Target, the bacterial UPF0213 protein EZJ58_4685: MSTSWYLYLIRTGDGILYTGITTDVTRRLRQHERGVGAKALRGRGPLTLVFHCPAGDRSNALQWEYRIKQLTHGQKEQLVSAPVSALEDMWSSVFPRRA

Starting antibody Fv, heavy (HC) and light (LC) variable domains: VH: QVQLVQSGAEVKKPGSSVKVSCKASGGFSYNFYLGWVRQAPGQGLEWVGSVDVQSGTANYARKFQGRVTITADKSSNIAYMELTSLRFEDTAVYYCARIRVLYPVKNLGDYGLLLIVWGQGTTVTVSS VL: QSALTQPPSASGSPGQSVTISCTGTYNDIGRHNFVSWYQQHAGKVPKLMIFEVKYRPSGVPDRFSGSKSGNTASLTVSGLQAEDEADYYCSSSGSDPGILVFGGGTKLTVL

Residues are numbered sequentially along each chain rather than by an antibody scheme, and those without an HC or LC label belong to the target. Nothing here was measured: the structures and all effects on binding are predictions.

The site centred on a target strand running from T48 to P54, flanked by helical residues L29 and E33 and by the helix and loop from E77 to S85. In the starting design, CDR-H3 lay along this strand, with backbone hydrogen bonds from HC Y103 to L49 and from HC V105 to L47. CDR-H1 covered the H52 end, while CDR-L2 met R11, E77 and S81. Each variant was built on the working design, the best found up to that point, and compared with it.

## Variant 1: HC 116

The first swap was I to H at HC position 116, a CDR-H3 residue resting against P83. Predicted binding was much weaker, and the starting design was retained.

Histidine still lay against P83, and HC V2 gained a contact with S85, so lost contact did not explain the result. A polar imidazole may have been ill suited to a place beside the nonpolar proline ring.

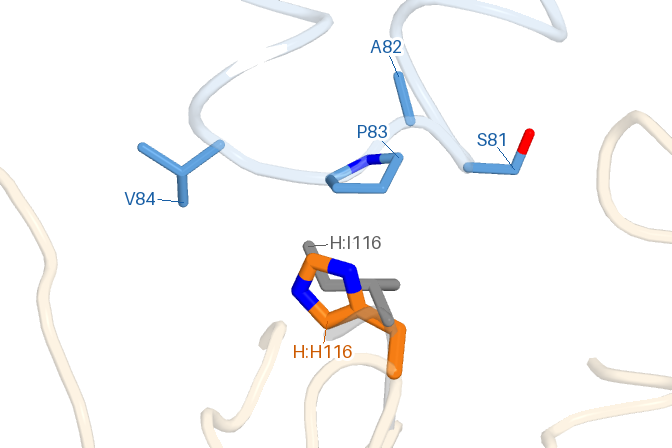
I to H at HC position 116 near S81, A82, P83 and V84, with the old side chain gray, the new one orange and target residues blue. Throughout, dashed lines are the polar contacts of just the one model drawn; the text goes by what most predictions agree on, which may be fewer bonds.

## Variant 2: HC 30, 104, 108 and LC 34

This variant combined Y to S at HC position 30, P to R at HC 104, L to F at HC 108 and F to L at LC 34. HC Y30 had lain across Y6, H52, C53 and P54, hydrogen bonding to H52. HC P104 had grazed L47 and T48, HC L108 had met L29, and LC F34 had rested on T48. The variant scored far below the working design and was discarded.

No reliable binding arrangement emerged. Serine could hardly have covered the same surface as tyrosine, although any of the four swaps might have contributed.

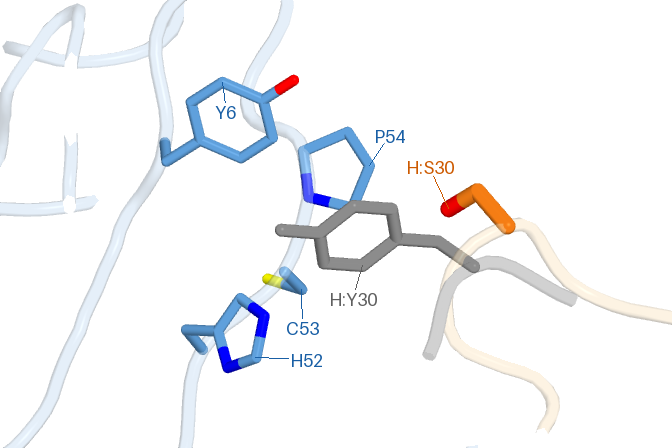
Y to S at HC position 30, with Y6, H52, C53 and P54.

## Variant 3: HC 100, 117 and LC 52, 57

The swaps were R to L at HC position 100, V to M at HC 117, E to V at LC 52 and P to Y at LC 57. HC R100 had lain against F51 and hydrogen bonded to the backbone of L79, V80 and A82, while LC E52 formed a salt bridge with R11. HC V117 had touched P83, and LC P57 had touched S81. The resulting antibody was predicted to bind much more weakly and was dropped.

Its position on the target was uncertain. Leucine and valine cannot supply the polar interactions of the two charged residues, a plausible cause that this combination could not isolate.

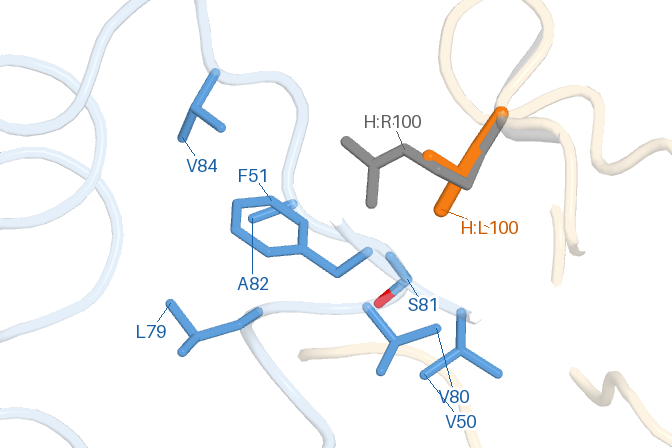
R to L at HC position 100, laid onto the earlier design's pose, with F51, L79, V80 and A82.

## Variant 4: HC 108, 116 and LC 55, 57

Here L to K at HC position 108 and I to N at HC 116 accompanied Y to R at LC 55 and P to L at LC 57. The old HC residues had contacted L29 and P83, respectively, while LC Y55 lay against R11 and E77, and LC P57 against S81. Predicted binding fell far below that of the working design, which stayed in place.

The complex could not be modelled with confidence. Two hydrophobic contacts had become polar and a positive charge had been introduced near R11, any of which may have been costly.

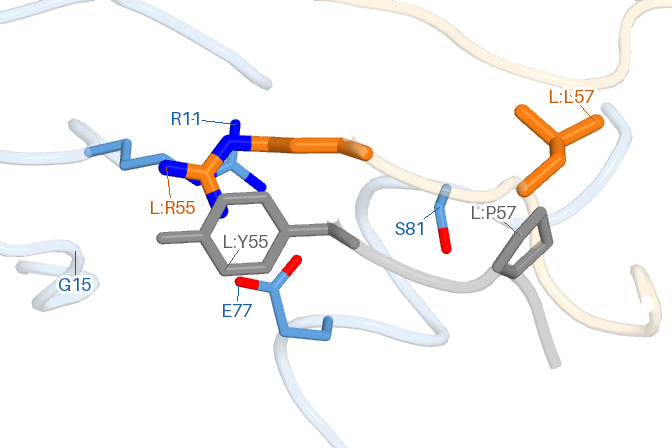
Y to R at LC position 55 and P to L at LC position 57, with R11, G15, E77 and S81.

## Variant 5: HC 116

The isoleucine against P83 was changed again, this time I to L at HC position 116. The variant scored above the starting design and became the working design.

Leucine only brushed S81, A82 and P83, so the contacts offered no clear explanation. It kept the hydrophobic character that histidine lacked, and its different branching may have fitted the loop more comfortably.

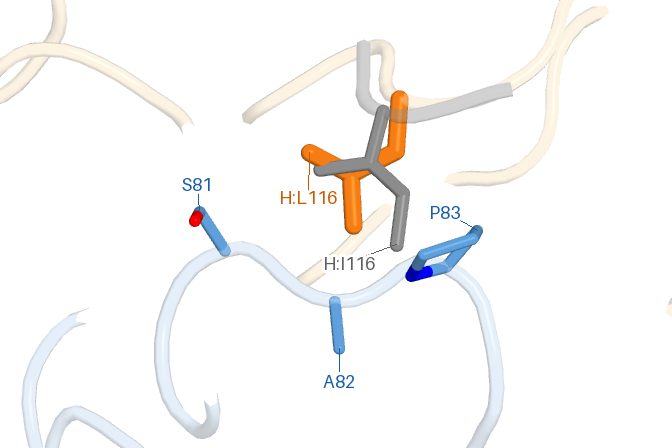
I to L at HC position 116, with S81, A82 and P83.

## Variant 6: HC 102

A single swap, L to M at HC position 102, altered the CDR-H3 side chain resting on V50. Predicted binding was weaker, so leucine stayed.

Methionine maintained the V50 contact, but HC V117 lost its contact with P83. The longer side chain may have shifted the loop in this sequence context.

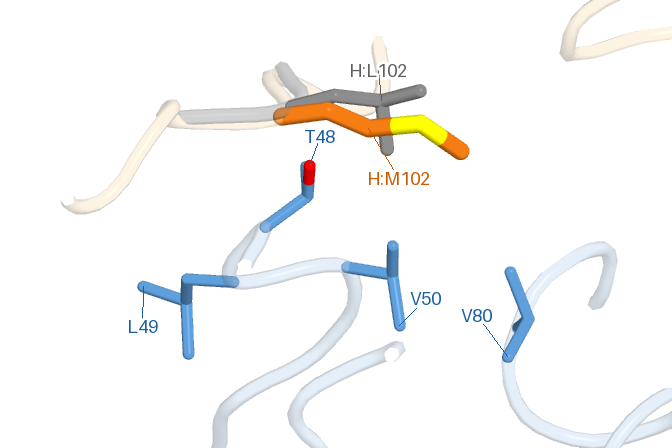
L to M at HC position 102, with T48, L49, V50 and V80.

## Variant 7: HC 100

The next swap was R to K at HC position 100, where arginine was hydrogen bonding to the backbone of V80 and A82. Predicted binding was essentially unchanged, and the working design kept arginine.

Lysine bonded to the backbone of V50 and V80, and HC N31 gained a hydrogen bond to H52. Either long, positively charged donor appeared able to satisfy the backbone carbonyls here.

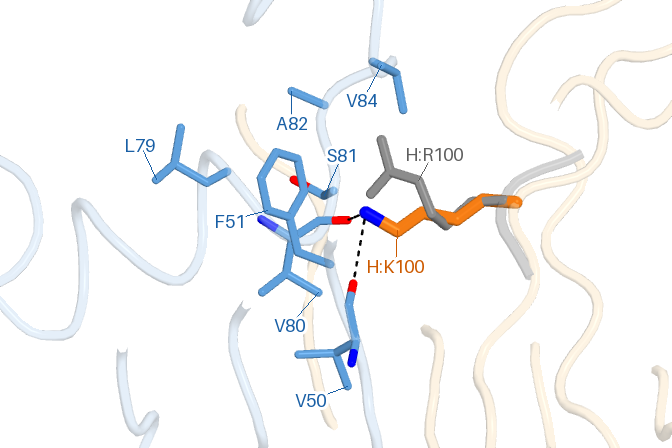
R to K at HC position 100, with V50, F51, V80 and A82.

## Variant 8: HC 52

D to I at HC position 52 replaced a CDR-H2 residue that had no consistent contact with the target. This variant scored far below the working design and was set aside.

Isoleucine made no consistent contact either, leaving the loss unexplained by the interface. The aspartate may have helped to shape the antibody's own loops.

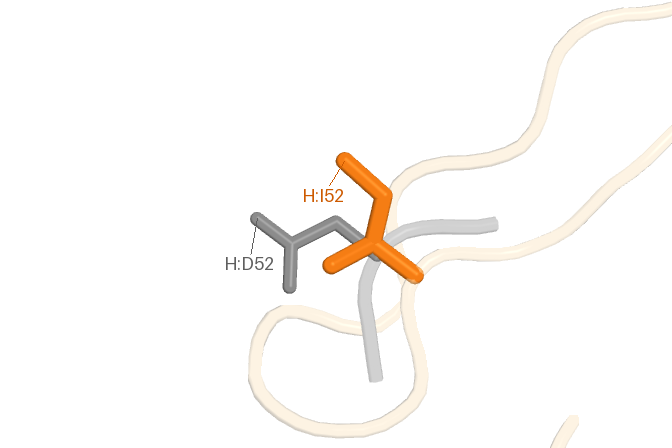
D to I at HC position 52, with no target residue near enough to be drawn.

## Variant 9: HC 30, 102, 105 and LC 34

This variant carried Y to L at HC position 30, L to I at HC 102, V to K at HC 105 and F to N at LC 34. HC Y30 had covered the patch around H52, HC L102 had met V50, and LC F34 had met T48. HC V105 had nestled among L29, E33 and L47, with a backbone hydrogen bond to L47. Much weaker binding was predicted, and none of the swaps was kept.

No dependable complex was obtained. Removing two aromatic rings and placing a charge at a largely hydrophobic contact were both plausible causes, but they could not be separated.

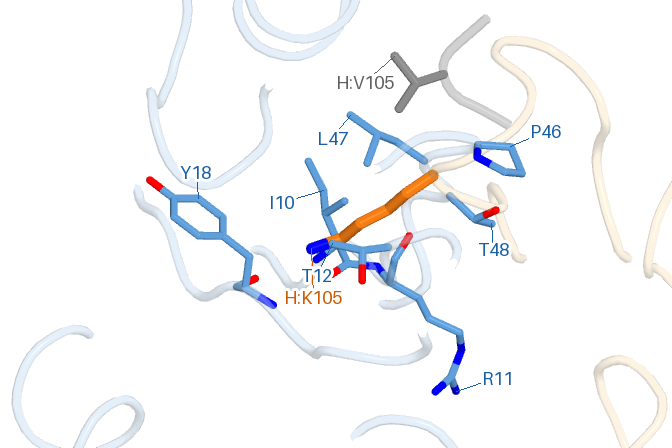
V to K at HC position 105, laid onto the earlier design's pose, with R11, P46, L47 and T48.

## Variant 10: HC 26, 33, 104 and LC 58

G to Y at HC position 26 and Y to T at HC 33 were combined with P to T at HC 104 and S to R at LC 58. The two CDR-H1 residues had no consistent target contact. HC P104 had grazed L47 and T48, and LC S58 had grazed Q78 and S81. The variant was predicted to bind more tightly, and all four swaps entered the working design.

LC R58 lay against Q78 and hydrogen bonded to it and to the backbone of S93, whereas contacts at the three HC positions hardly changed. Arginine's reach offered the most visible explanation, though its contribution was not isolated.

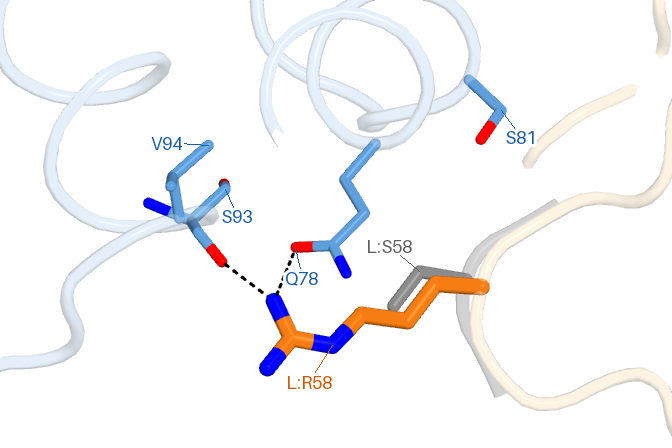
S to R at LC position 58, with Q78, S81, S93 and V94.

## Variant 11: LC 52

E to Y at LC position 52 replaced the glutamate that lay against R11 and formed a salt bridge with it. Predicted binding was far weaker, so glutamate was retained.

The antibody could no longer be placed reliably. Loss of the charge pair was the likely reason, perhaps compounded by the bulk of the ring.

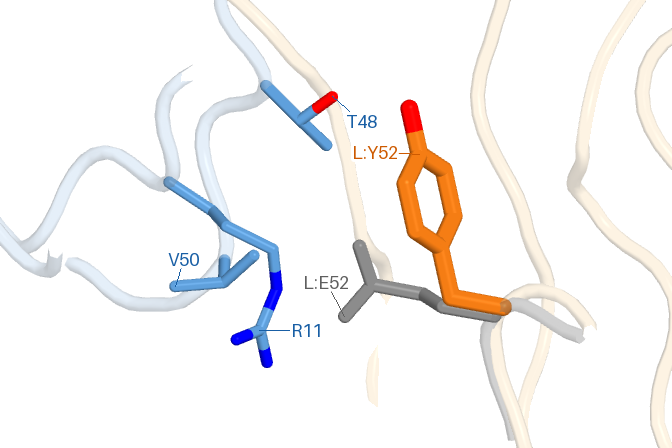
E to Y at LC position 52, laid onto the earlier design's pose, with R11, T48 and V50.

## Variant 12: HC 102

L to M at HC position 102, the contact with V50, was repeated on the working design that now included the swaps of variant 10. This time predicted binding was stronger, and methionine was carried forward.

It still rested on V50, and neighbouring HC Y103 gained a hydrogen bond to T26. The contrast with variant 6 showed a dependence on context, possibly because replacing HC P104 had let the loop adjust around methionine.

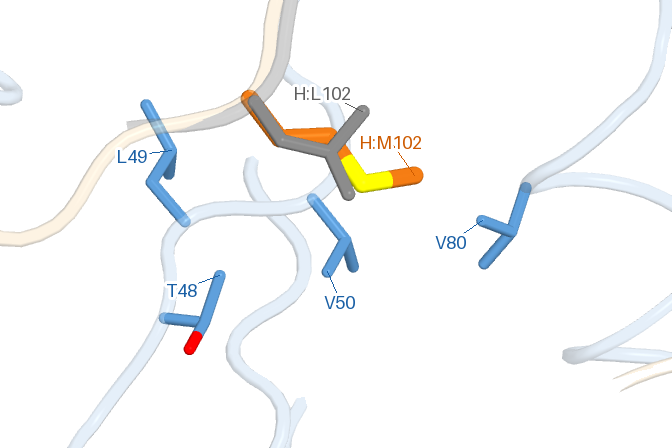
L to M at HC position 102, with T48, L49, V50 and V80.

## Variant 13: HC 100

R to G at HC position 100 removed the side chain that lay on F51 and bonded to the backbone of V80 and A82. The variant scored far below the working design and was not pursued.

No trustworthy pose remained. Given that lysine had been tolerated, this position probably needed a long cationic hydrogen bond donor, although glycine may also have loosened the loop.

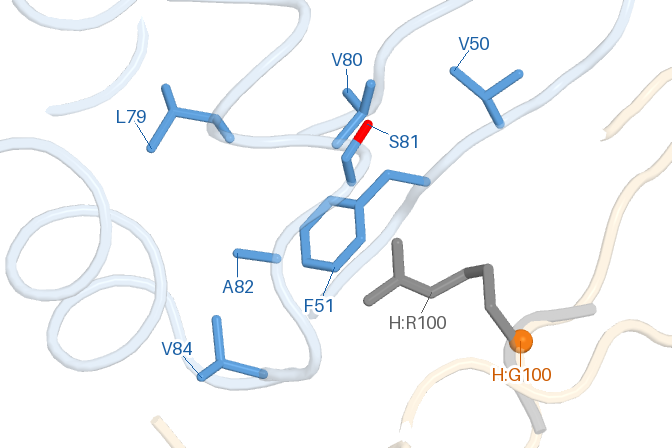
R to G at HC position 100, with F51, V80 and A82.

## Variant 14: HC 29 and LC 51, 52, 58

S to D at HC position 29 accompanied F to I at LC 51, E to L at LC 52 and R to P at LC 58. HC S29 had hydrogen bonded to S85, the framework residue LC F51 had covered V80 and S81, LC E52 had paired with R11, and LC R58 had rested on Q78. This combination was predicted to bind far more weakly and was discarded.

HC D29 contacted V84 and bonded to the S85 backbone, LC I51 merely brushed S81, LC L52 met T48, and LC P58 met E77 and Q78. HC F32 gained a contact with V84, and HC V105 regained L47, but the salt bridge disappeared, as did the hydrogen bonds from HC R98 to S85 and HC Y103 to T26. The missing charge pair fitted variant 11, without accounting necessarily for the whole loss.

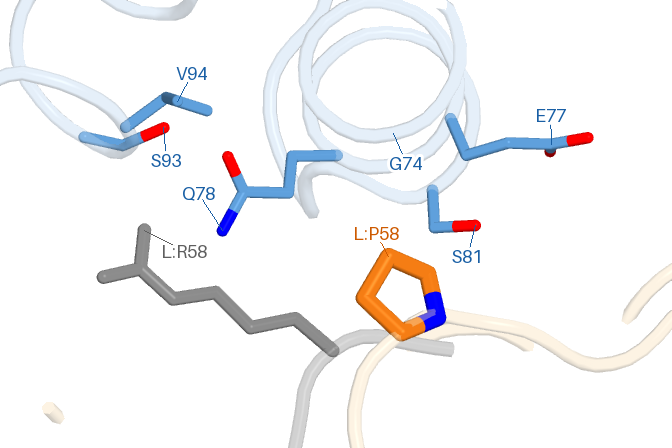
R to P at LC position 58, with E77, Q78, S81 and S93.

## Variant 15: HC 26, 102, 104 and LC 58

Three reversions, Y to G at HC position 26, M to L at HC 102 and R to S at LC 58, were joined by T to D at HC 104. HC Y26 had no consistent contact, while HC M102, HC T104 and LC R58 had rested on V50, T48 and Q78, respectively. The variant scored below the working design, which was retained.

HC L102 kept V50, but HC D104 only grazed L47, and LC S58 only grazed Q78 and S81. HC Y103 lost T26 and L29, HC V105 exchanged R30 for L47, and HC R100 gained a bond to the L79 backbone. These shifts suggested a less favorable seating of CDR-H3, attributable to no single swap.

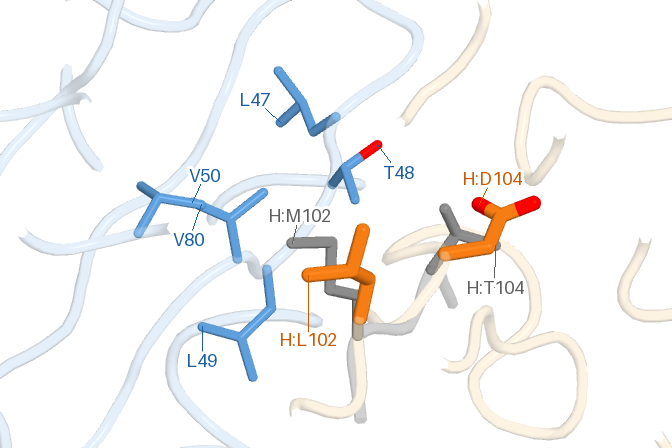
M to L at HC position 102 and T to D at HC position 104, with L47, T48, L49 and V50.

## The resulting design

The best design overall was variant 12: VH: QVQLVQSGAEVKKPGSSVKVSCKASYGFSYNFTLGWVRQAPGQGLEWVGSVDVQSGTANYARKFQGRVTITADKSSNIAYMELTSLRFEDTAVYYCARIRVMYTVKNLGDYGLLLLVWGQGTTVTVSS VL: QSALTQPPSASGSPGQSVTISCTGTYNDIGRHNFVSWYQQHAGKVPKLMIFEVKYRPRGVPDRFSGSKSGNTASLTVSGLQAEDEADYYCSSSGSDPGILVFGGGTKLTVL

It differed from the start by HC Y26, T33, M102, T104 and L116, and LC R58. Its interface was modelled with confidence, and it scored far above the starting design.

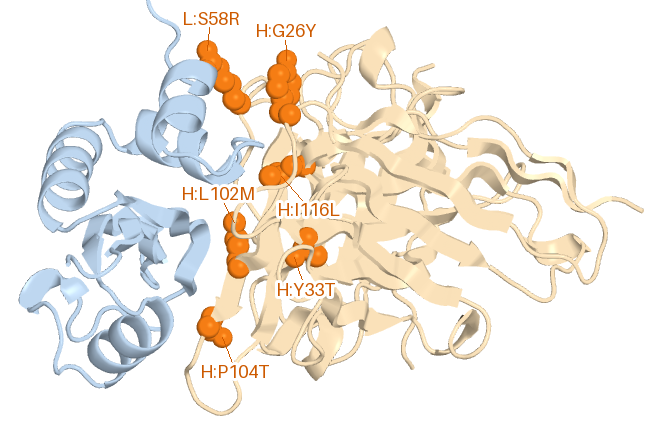
The whole final complex, with the target pale blue, the antibody pale orange and side chains that differ from the start as orange spheres.

## What the predictions favor

The predictions favored a CDR-H3 laid along the target strand, with HC Y103 paired to the L49 backbone and two charged anchors nearby. HC 100 needed arginine or lysine to reach the backbone around V80, and LC 52 favored glutamate opposite R11. Hydrophobic side chains suited the contacts with P83 and V50: leucine at HC 116 and, in the later background only, methionine at HC 102.

Support was less direct for the aromatics at HC 30 and LC 34, 51 and 55, for valine at HC 105, and for HC T104 and LC R58, since these were changed only in groups. The predictions argued against neutralizing either anchor, placing histidine at HC 116, or putting isoleucine in place of HC D52, which mattered despite making no consistent contact with the target.